User: The target is a primosomal replication protein PriB/PriC domain protein from Gammaproteobacteria.

Target sequence: MSNATEMLAFYLDAEKKILLGQSVRFGERQLTRADLVEVRAGRREWEAKVNAEVTVARGGNAGYSVANFSGCD

Starting antibody Fv, numbered sequentially along each chain: VH: EVQLVESGGGLVQPDGSLRLSCAVSGYTFRILDSMNWIRQAPGKGLEWVASVYKNGEAKYNPSVKGRITISRDDSKNTFYLQMNSLRAEDTAVYYCARKEFGGPASAITVWGQGTLVTVSS VL: DIQLTQSPSSLSASVGDRVTITCRASQSISDDNNNYLNWYQQKPGKAPKLLIYAASSLQSGVPSRFSGSGSGTDFTLTISSLQPEDFATYYCQQVYSTPLTFGQGTKVEIK

Structure prediction before any mutation:
Amino acid sequence: MSNATEMLAFYLDAEKKILLGQSVRFGERQLTRADLVEVRAGRREWEAKVNAEVTVARGGNAGYSVANFSGCD
Amino acid sequence: EVQLVESGGGLVQPDGSLRLSCAVSGYTFRILDSMNWIRQAPGKGLEWVASVYKNGEAKYNPSVKGRITISRDDSKNTFYLQMNSLRAEDTAVYYCARKEFGGPASAITVWGQGTLVTVSS
Amino acid sequence: DIQLTQSPSSLSASVGDRVTITCRASQSISDDNNNYLNWYQQKPGKAPKLLIYAASSLQSGVPSRFSGSGSGTDFTLTISSLQPEDFATYYCQQVYSTPLTFGQGTKVEIK
Repeated sequence: MSNATEMLAFYLDAEKKILLGQSVRFGERQLTRADLVEVRAGRREWEAKVNAEVTVARGGNAGYSVANFSGCD
Repeated sequence: EVQLVESGGGLVQPDGSLRLSCAVSGYTFRILDSMNWIRQAPGKGLEWVASVYKNGEAKYNPSVKGRITISRDDSKNTFYLQMNSLRAEDTAVYYCARKEFGGPASAITVWGQGTLVTVSS
Repeated sequence: DIQLTQSPSSLSASVGDRVTITCRASQSISDDNNNYLNWYQQKPGKAPKLLIYAASSLQSGVPSRFSGSGSGTDFTLTISSLQPEDFATYYCQQVYSTPLTFGQGTKVEIK
């Protein structure tokens, strides 16, 4: 399964820093206040994925602790 | 699953133009993902050409600056590479490639099969 | 611009051998959050395939005999027990800054 919890944490942190007037850099990309709309969209996307994983976890799902790349969404 | 299919390669004369296409299926484009063109001259290594992000921002290898434009058409799920003023050194297989962000790591997780561009005098 | 230099440029090895390929960056490609280095395998006539991301993380579906290590400027790809299907050229790539760059490649031949 995906790293939805870690991705949500990334977007929550990025949104917080941007709202505080900071920028967030990861590799060759930098996120600023100009990116806030897209950062919020990303946070909402990953919130939905985390919520879906919580629903599946009621059926015995294992936790995820590392970033994972997926070919299917 | 994500699939990328390149087209538009072929034989072109020096100083000519060519537009490559990358048809994309099974894809959700995210803010830190990018679509990329990467080329490989015969018998040579890999060279990054250009990237485009979801917000439309594009970045280019300085070696092709001013001659090459990457773009996208969301209505067709297609990415393009417009190449102008072509030179012999532009002869290569051109790959369309998805670079995926997996926080904070990023890597090219999907490659097309490539399309050959031959620039001959 | 960040140059990546792979060593060796080519090698020949027997099935079962341990193979080590290095990648040196002209400046650090690491920060507190990540090592911005990936490894790819390319077989003749085929597109490259991702093996290792973030210096040491194994991509889904890649055999566990592949591993990666390193940080800063020095990185290593290891194949613990070379198999016949591992005949290929291997490339490192940095994604720390544009222009994105690849190493020159290491060709691995099976004897």

Expert: The structures and binding effects are all predictions, not measurements, and may be mistaken.

User: What happens in the first trial, with VH Ser106→Thr and VL Thr98→Ser?

Expert: Predicted binding is unchanged. VH Thr106 only grazes target Met1, and either small hydroxyl side chain at VL 98 just brushes target Glu28. The start remains the working design.

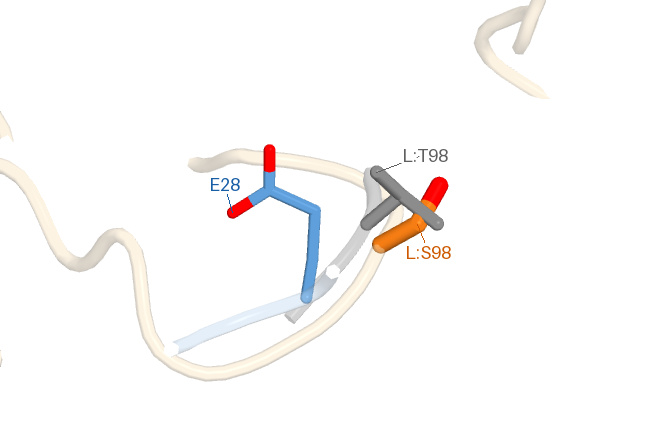
VL Thr98→Ser near target Glu28, with the old side chain gray, the new one orange and target residues blue. Each close-up shows one of several predicted models, with close polar atoms joined by dashes; the text counts only contacts that most of the models share.

User: And VH Tyr53→Phe with VH Gly102→Val?

Expert: The pair is predicted to be tolerated, but is not kept. Without the hydroxyl, VH Phe53 cannot hydrogen-bond to target Glu28, though its ring lies against Glu28 and Arg29. VH Val102 skims target Asn3.

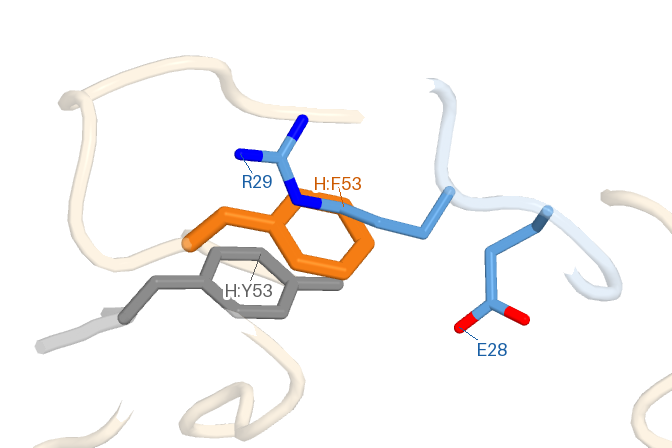
VH Tyr53→Phe beside target Glu28 and Arg29.

User: What about VH Gly102→Tyr alone?

Expert: It ranks level with the working design. Like glycine, the tyrosine hardly reaches target Met7, so its bulk adds little contact.

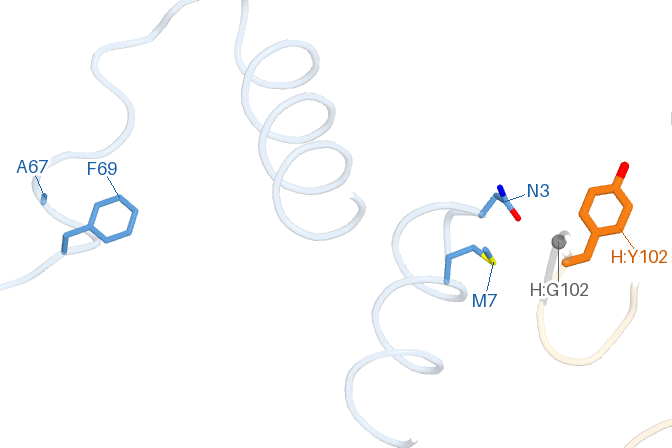
VH Gly102→Tyr with target Asn3 and Met7.

User: How do VH Thr109→Tyr and VL Tyr96→Lys fare?

Expert: Predicted binding is unchanged, although the pose shifts. VL 96 bonds to target Glu28 backbone to backbone, which lysine can also do. Neither residue at VH 109 makes a lasting contact.

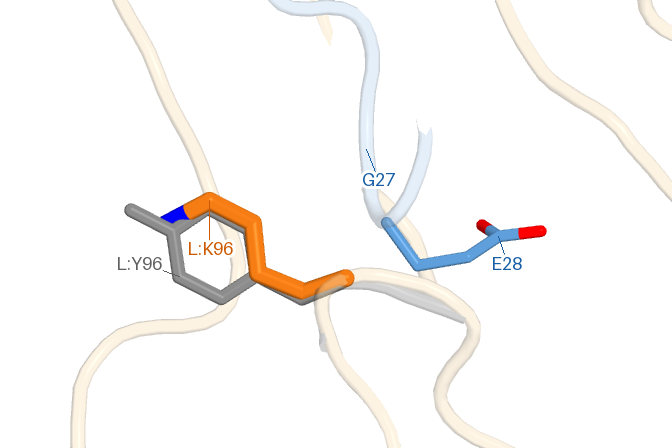
VL Tyr96→Lys near target Gly27 and Glu28, with the old binder overlaid on the new pose.

User: VH Arg30→Lys with VL Tyr53→Val?

Expert: They score about the same as the working design. VH Lys30 loses arginine's packing against target Glu45 and Trp46 but keeps the salt bridge to Glu45, suggesting that the charge suffices. VL 53 is a framework position outside the interface.

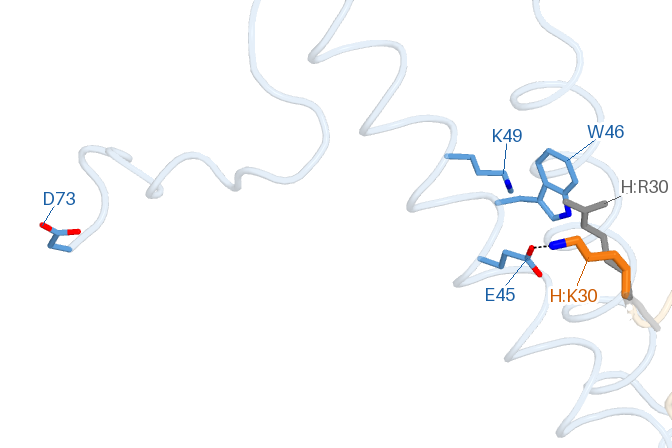
VH Arg30→Lys with target Glu45, Trp46 and Lys49.

User: What do VH Arg98→Glu and VL Leu100→Ala do?

Expert: Predicted binding is reduced. VL Ala100 is too short to rest against target Glu28 as leucine does, and VH Lys59 loses its salt bridge to that residue. VH 98 has no stable target contact, but reversing its charge might disturb the loop, so either mutation could be responsible.

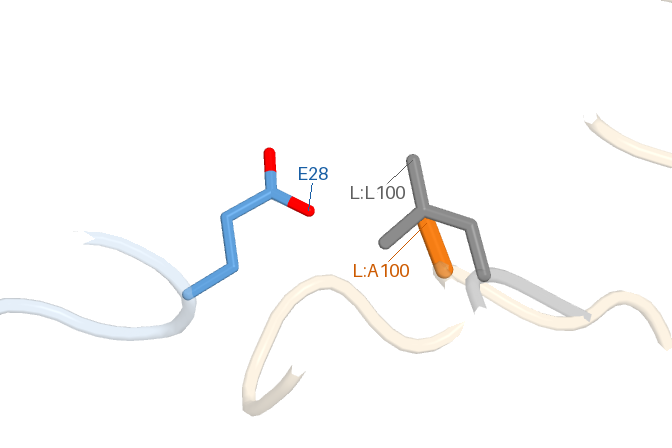
VL Leu100→Ala beside target Glu28.

User: And VH Glu100→Trp with VH Ala105→Trp?

Expert: The design ranks about the same. The pose moves, yet neither large ring settles against the target.

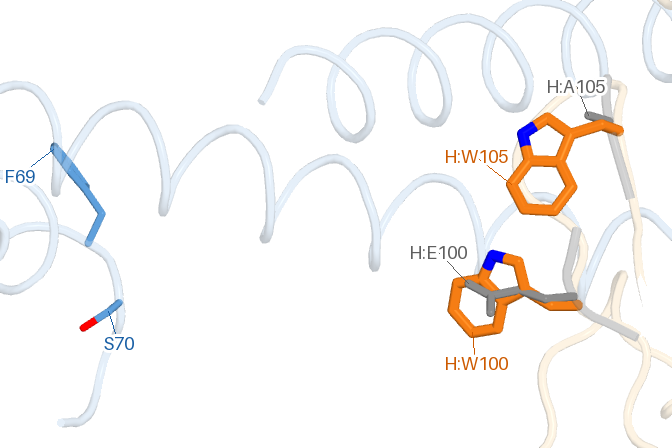
VH Glu100→Trp and Ala105→Trp with target Phe69 and Ser70.

User: What if VH Arg30→Lys comes with VL Asn33→Phe?

Expert: This design is expected to be a weaker binder. VH Lys30 again pairs with target Glu45, and its earlier tolerance casts suspicion on VL Phe33, which makes no lasting contact. The salt bridge from VH Lys59 to target Glu28 disappears, but it also does in some neutral trials, so the contacts leave the cause unclear.

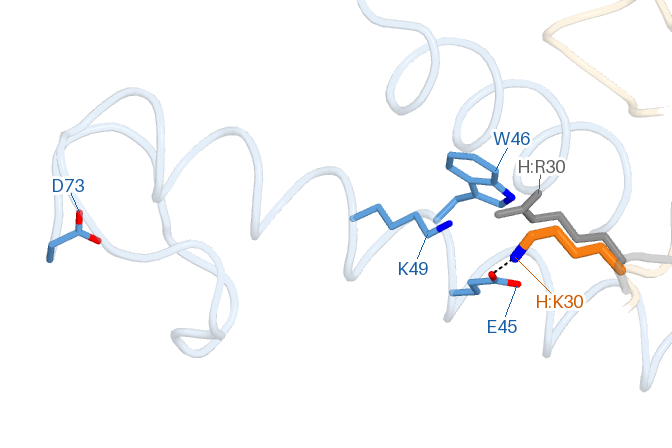
VH Arg30→Lys near target Glu45, Trp46 and Lys49.

User: VL Gln59→Thr?

Expert: It is predicted to be tolerated, without gain. Neither side chain at this CDR-L2 position engages the target.

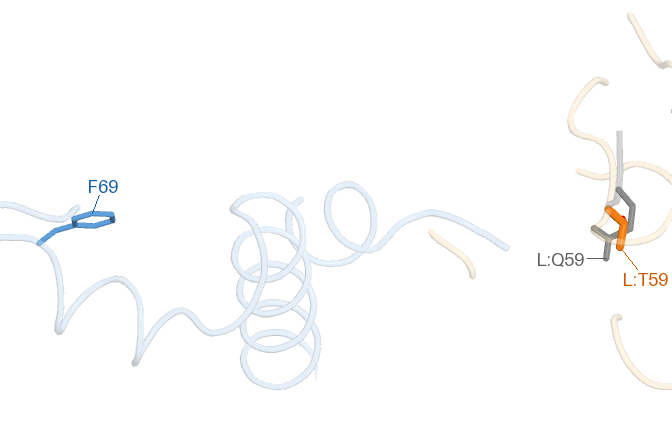
VL Gln59→Thr with target Phe69.

User: How does VH Lys54→Arg compare?

Expert: Predicted binding is unchanged. This CDR-H2 residue moves its salt bridge from target Glu38 to Glu45, apparently an even trade between two helical acids. The working design is still the start.

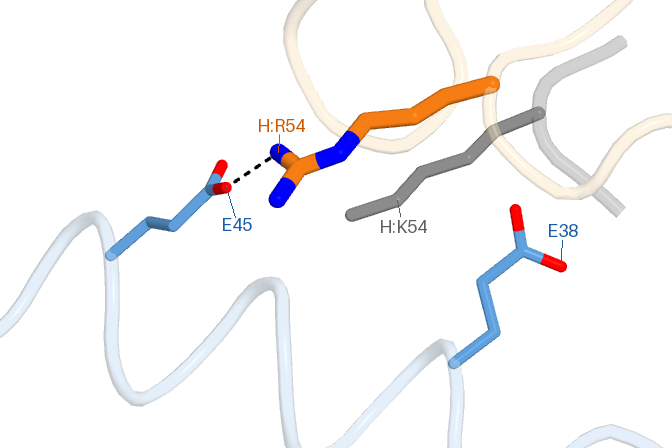
VH Lys54→Arg with target Glu38 and Glu45.

User: And VH Pro104→Leu?

Expert: It ranks higher and becomes the working design. Proline only brushes target Phe26, whereas leucine reaches from CDR-H3 to Glu6, Met7 and Phe10 on a target helix. Covering this largely hydrophobic patch probably explains the gain, which comes even though VH Lys59 loses its salt bridge to target Glu28.

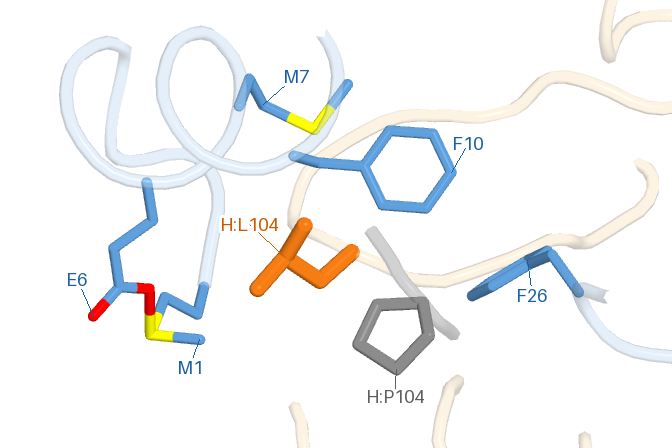
VH Pro104→Leu with target Glu6, Met7, Phe10 and Phe26.

User: What about VH Tyr53→Leu with VH Ser106→Asn?

Expert: The pair scores below the working design. VH Leu53 still meets target Arg29 but loses the hydrogen bond to Glu28, while VH Asn106 gains one to the backbone of target Phe26. VH Asn55 also loses its bond to target Asp35. Since phenylalanine is tolerated at VH 53, the ring may matter more than the hydroxyl, though neither mutation is isolated.

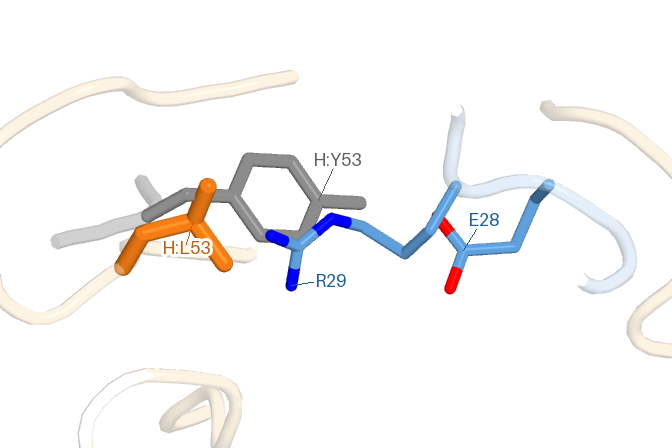
VH Tyr53→Leu beside target Glu28 and Arg29.

User: VH Ser106→Leu with VL Tyr36→Phe?

Expert: Predicted binding is improved, and both are carried forward. VH Leu106 presses against target Phe26, which serine scarcely reaches. VL Phe36 stays against target Phe26 and Gly27 but gives up the hydrogen bond to the Gly27 backbone. VL Asn34 now meets the same target ring, and VH Lys59 regains its salt bridge. Better burial of target Phe26 is a plausible cause, with credit going to the pair.

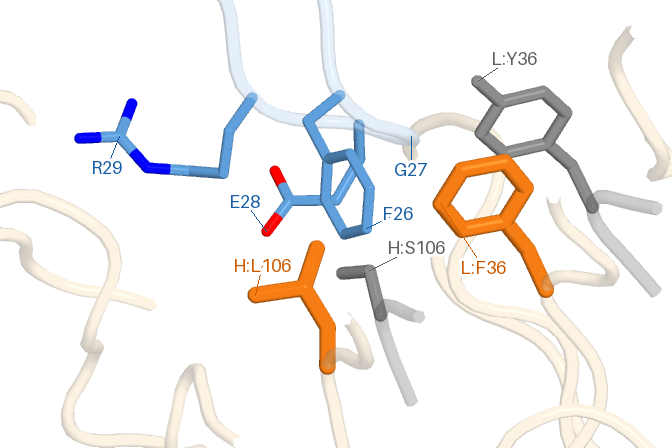
VL Tyr36→Phe and VH Ser106→Leu with target Phe26 and Gly27.

User: How about VL Ser57→Met and VL Thr98→Asn?

Expert: They rank level with the working design and are not kept. VL Asn98 gains a hydrogen bond to target Glu28, but VH Lys59 loses its hydrogen bond and salt bridge there, perhaps cancelling the benefit. VL 57 stays out of the interface.

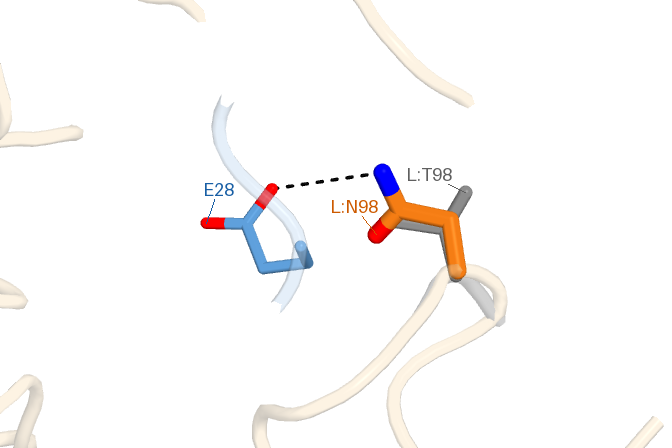
VL Thr98→Asn beside target Glu28.

User: What do VH Gly102→Glu and VH Gly103→Asn do?

Expert: Together they are predicted to be advantageous, and both join the working design. Each glycine only grazes target Met7, as does VH Glu102. VH Asn103, however, nestles against target Asn3 and hydrogen-bonds to it, as suits two amides, and VH Asn55 bonds to target Asp35 again. The contacts point to VH Asn103, but replacing two glycines may also stiffen the loop.

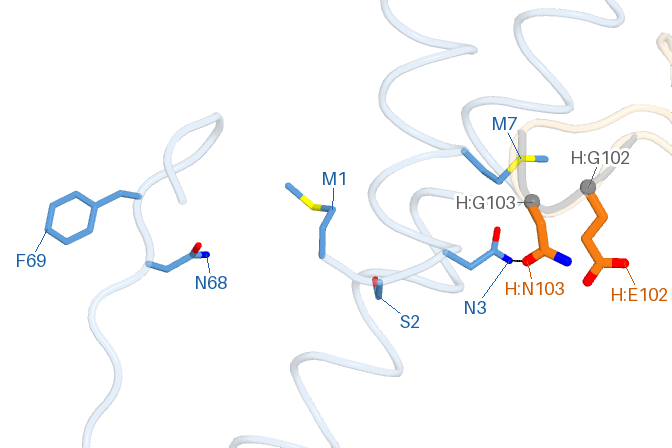
VH Gly103→Asn and Gly102→Glu with target Asn3 and Met7.

User: And VL Asn34→Tyr?

Expert: It is predicted to be damaging. Both residues lie against target Phe26, and VL Thr98 even gains contact with target Glu28, so the contacts do not explain the drop. The larger ring may crowd the site.

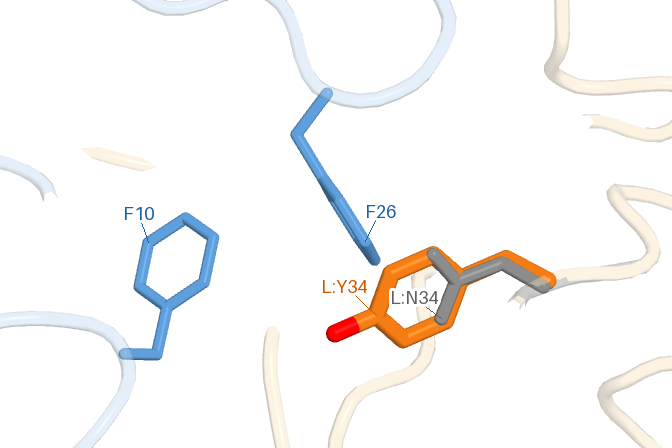
VL Asn34→Tyr with target Phe10 and Phe26.

User: VH Ala58→Thr with VL Asp31→Tyr?

Expert: Predicted binding is unchanged. Neither original residue engages the target, and of the replacements only VL Tyr31 makes a glancing contact, with target Arg25.

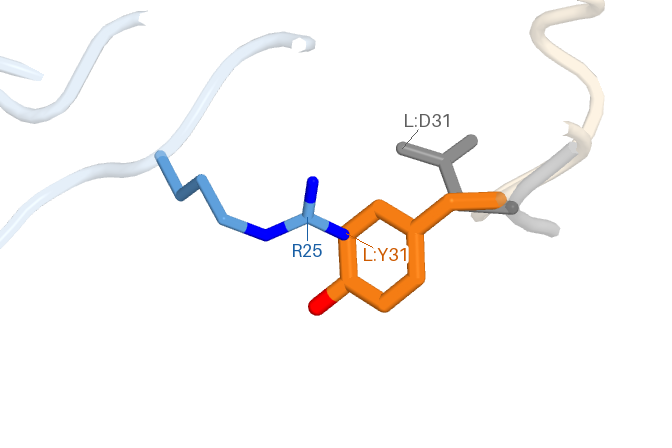
VL Asp31→Tyr near target Arg25.

User: What does VH Glu100→Val do?

Expert: It scores about the same and is not adopted. Whether charged or hydrophobic, this CDR-H3 residue makes no stable target contact.

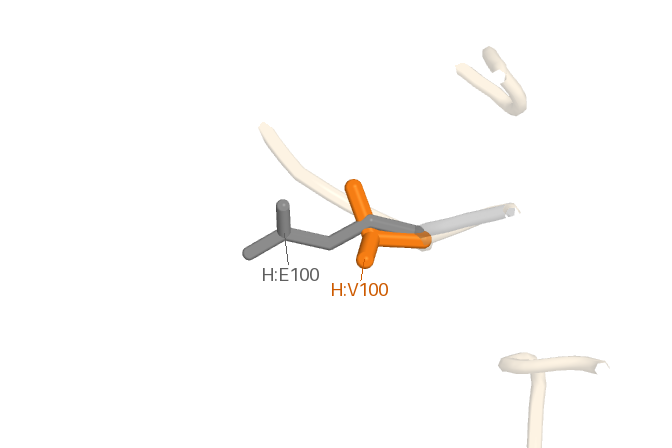
VH Glu100→Val, with no target residue close enough to draw.

User: Which design is best overall?

Expert: The one carrying VH Gly102→Glu, Gly103→Asn, Pro104→Leu and Ser106→Leu, plus VL Tyr36→Phe. It ranks far higher than the start, and its interface is predicted with confidence.

Final sequence: VH: EVQLVESGGGLVQPDGSLRLSCAVSGYTFRILDSMNWIRQAPGKGLEWVASVYKNGEAKYNPSVKGRITISRDDSKNTFYLQMNSLRAEDTAVYYCARKEFENLALAITVWGQGTLVTVSS VL: DIQLTQSPSSLSASVGDRVTITCRASQSISDDNNNFLNWYQQKPGKAPKLLIYAASSLQSGVPSRFSGSGSGTDFTLTISSLQPEDFATYYCQQVYSTPLTFGQGTKVEIK

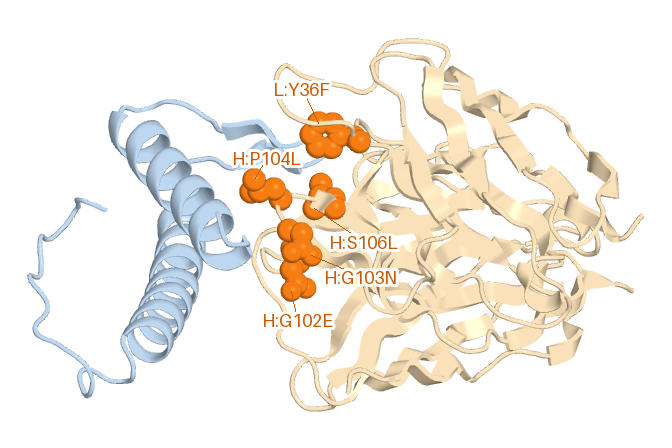
The final complex, with the target pale blue, the binder pale orange and side chains that differ from the start as orange spheres.

User: What does this target want from a binder?

Expert: The predictions favor hydrophobic cover for target Met7, Phe10 and Phe26, supplied by VH Leu32, Phe101, Leu104 and Leu106 and by VL Phe36. They also favor a polar partner for target Asn3, here VH Asn103, introduced together with VH Glu102.

Target Glu28 is the polar hub of the model, held by positive VH Lys59 and Lys99, aromatic VH Tyr53, aliphatic VL Leu100 and the backbones of VL Val95 and Tyr96. A positive residue at VH 30 pairs with target Glu45.

The predictions argue against tyrosine at VL 34 and, less certainly because they come in pairs, against VH Leu53 with Asn106, VH Glu98 with VL Ala100, and VH Lys30 with VL Phe33. Bulk that never reaches the target brings no predicted gain.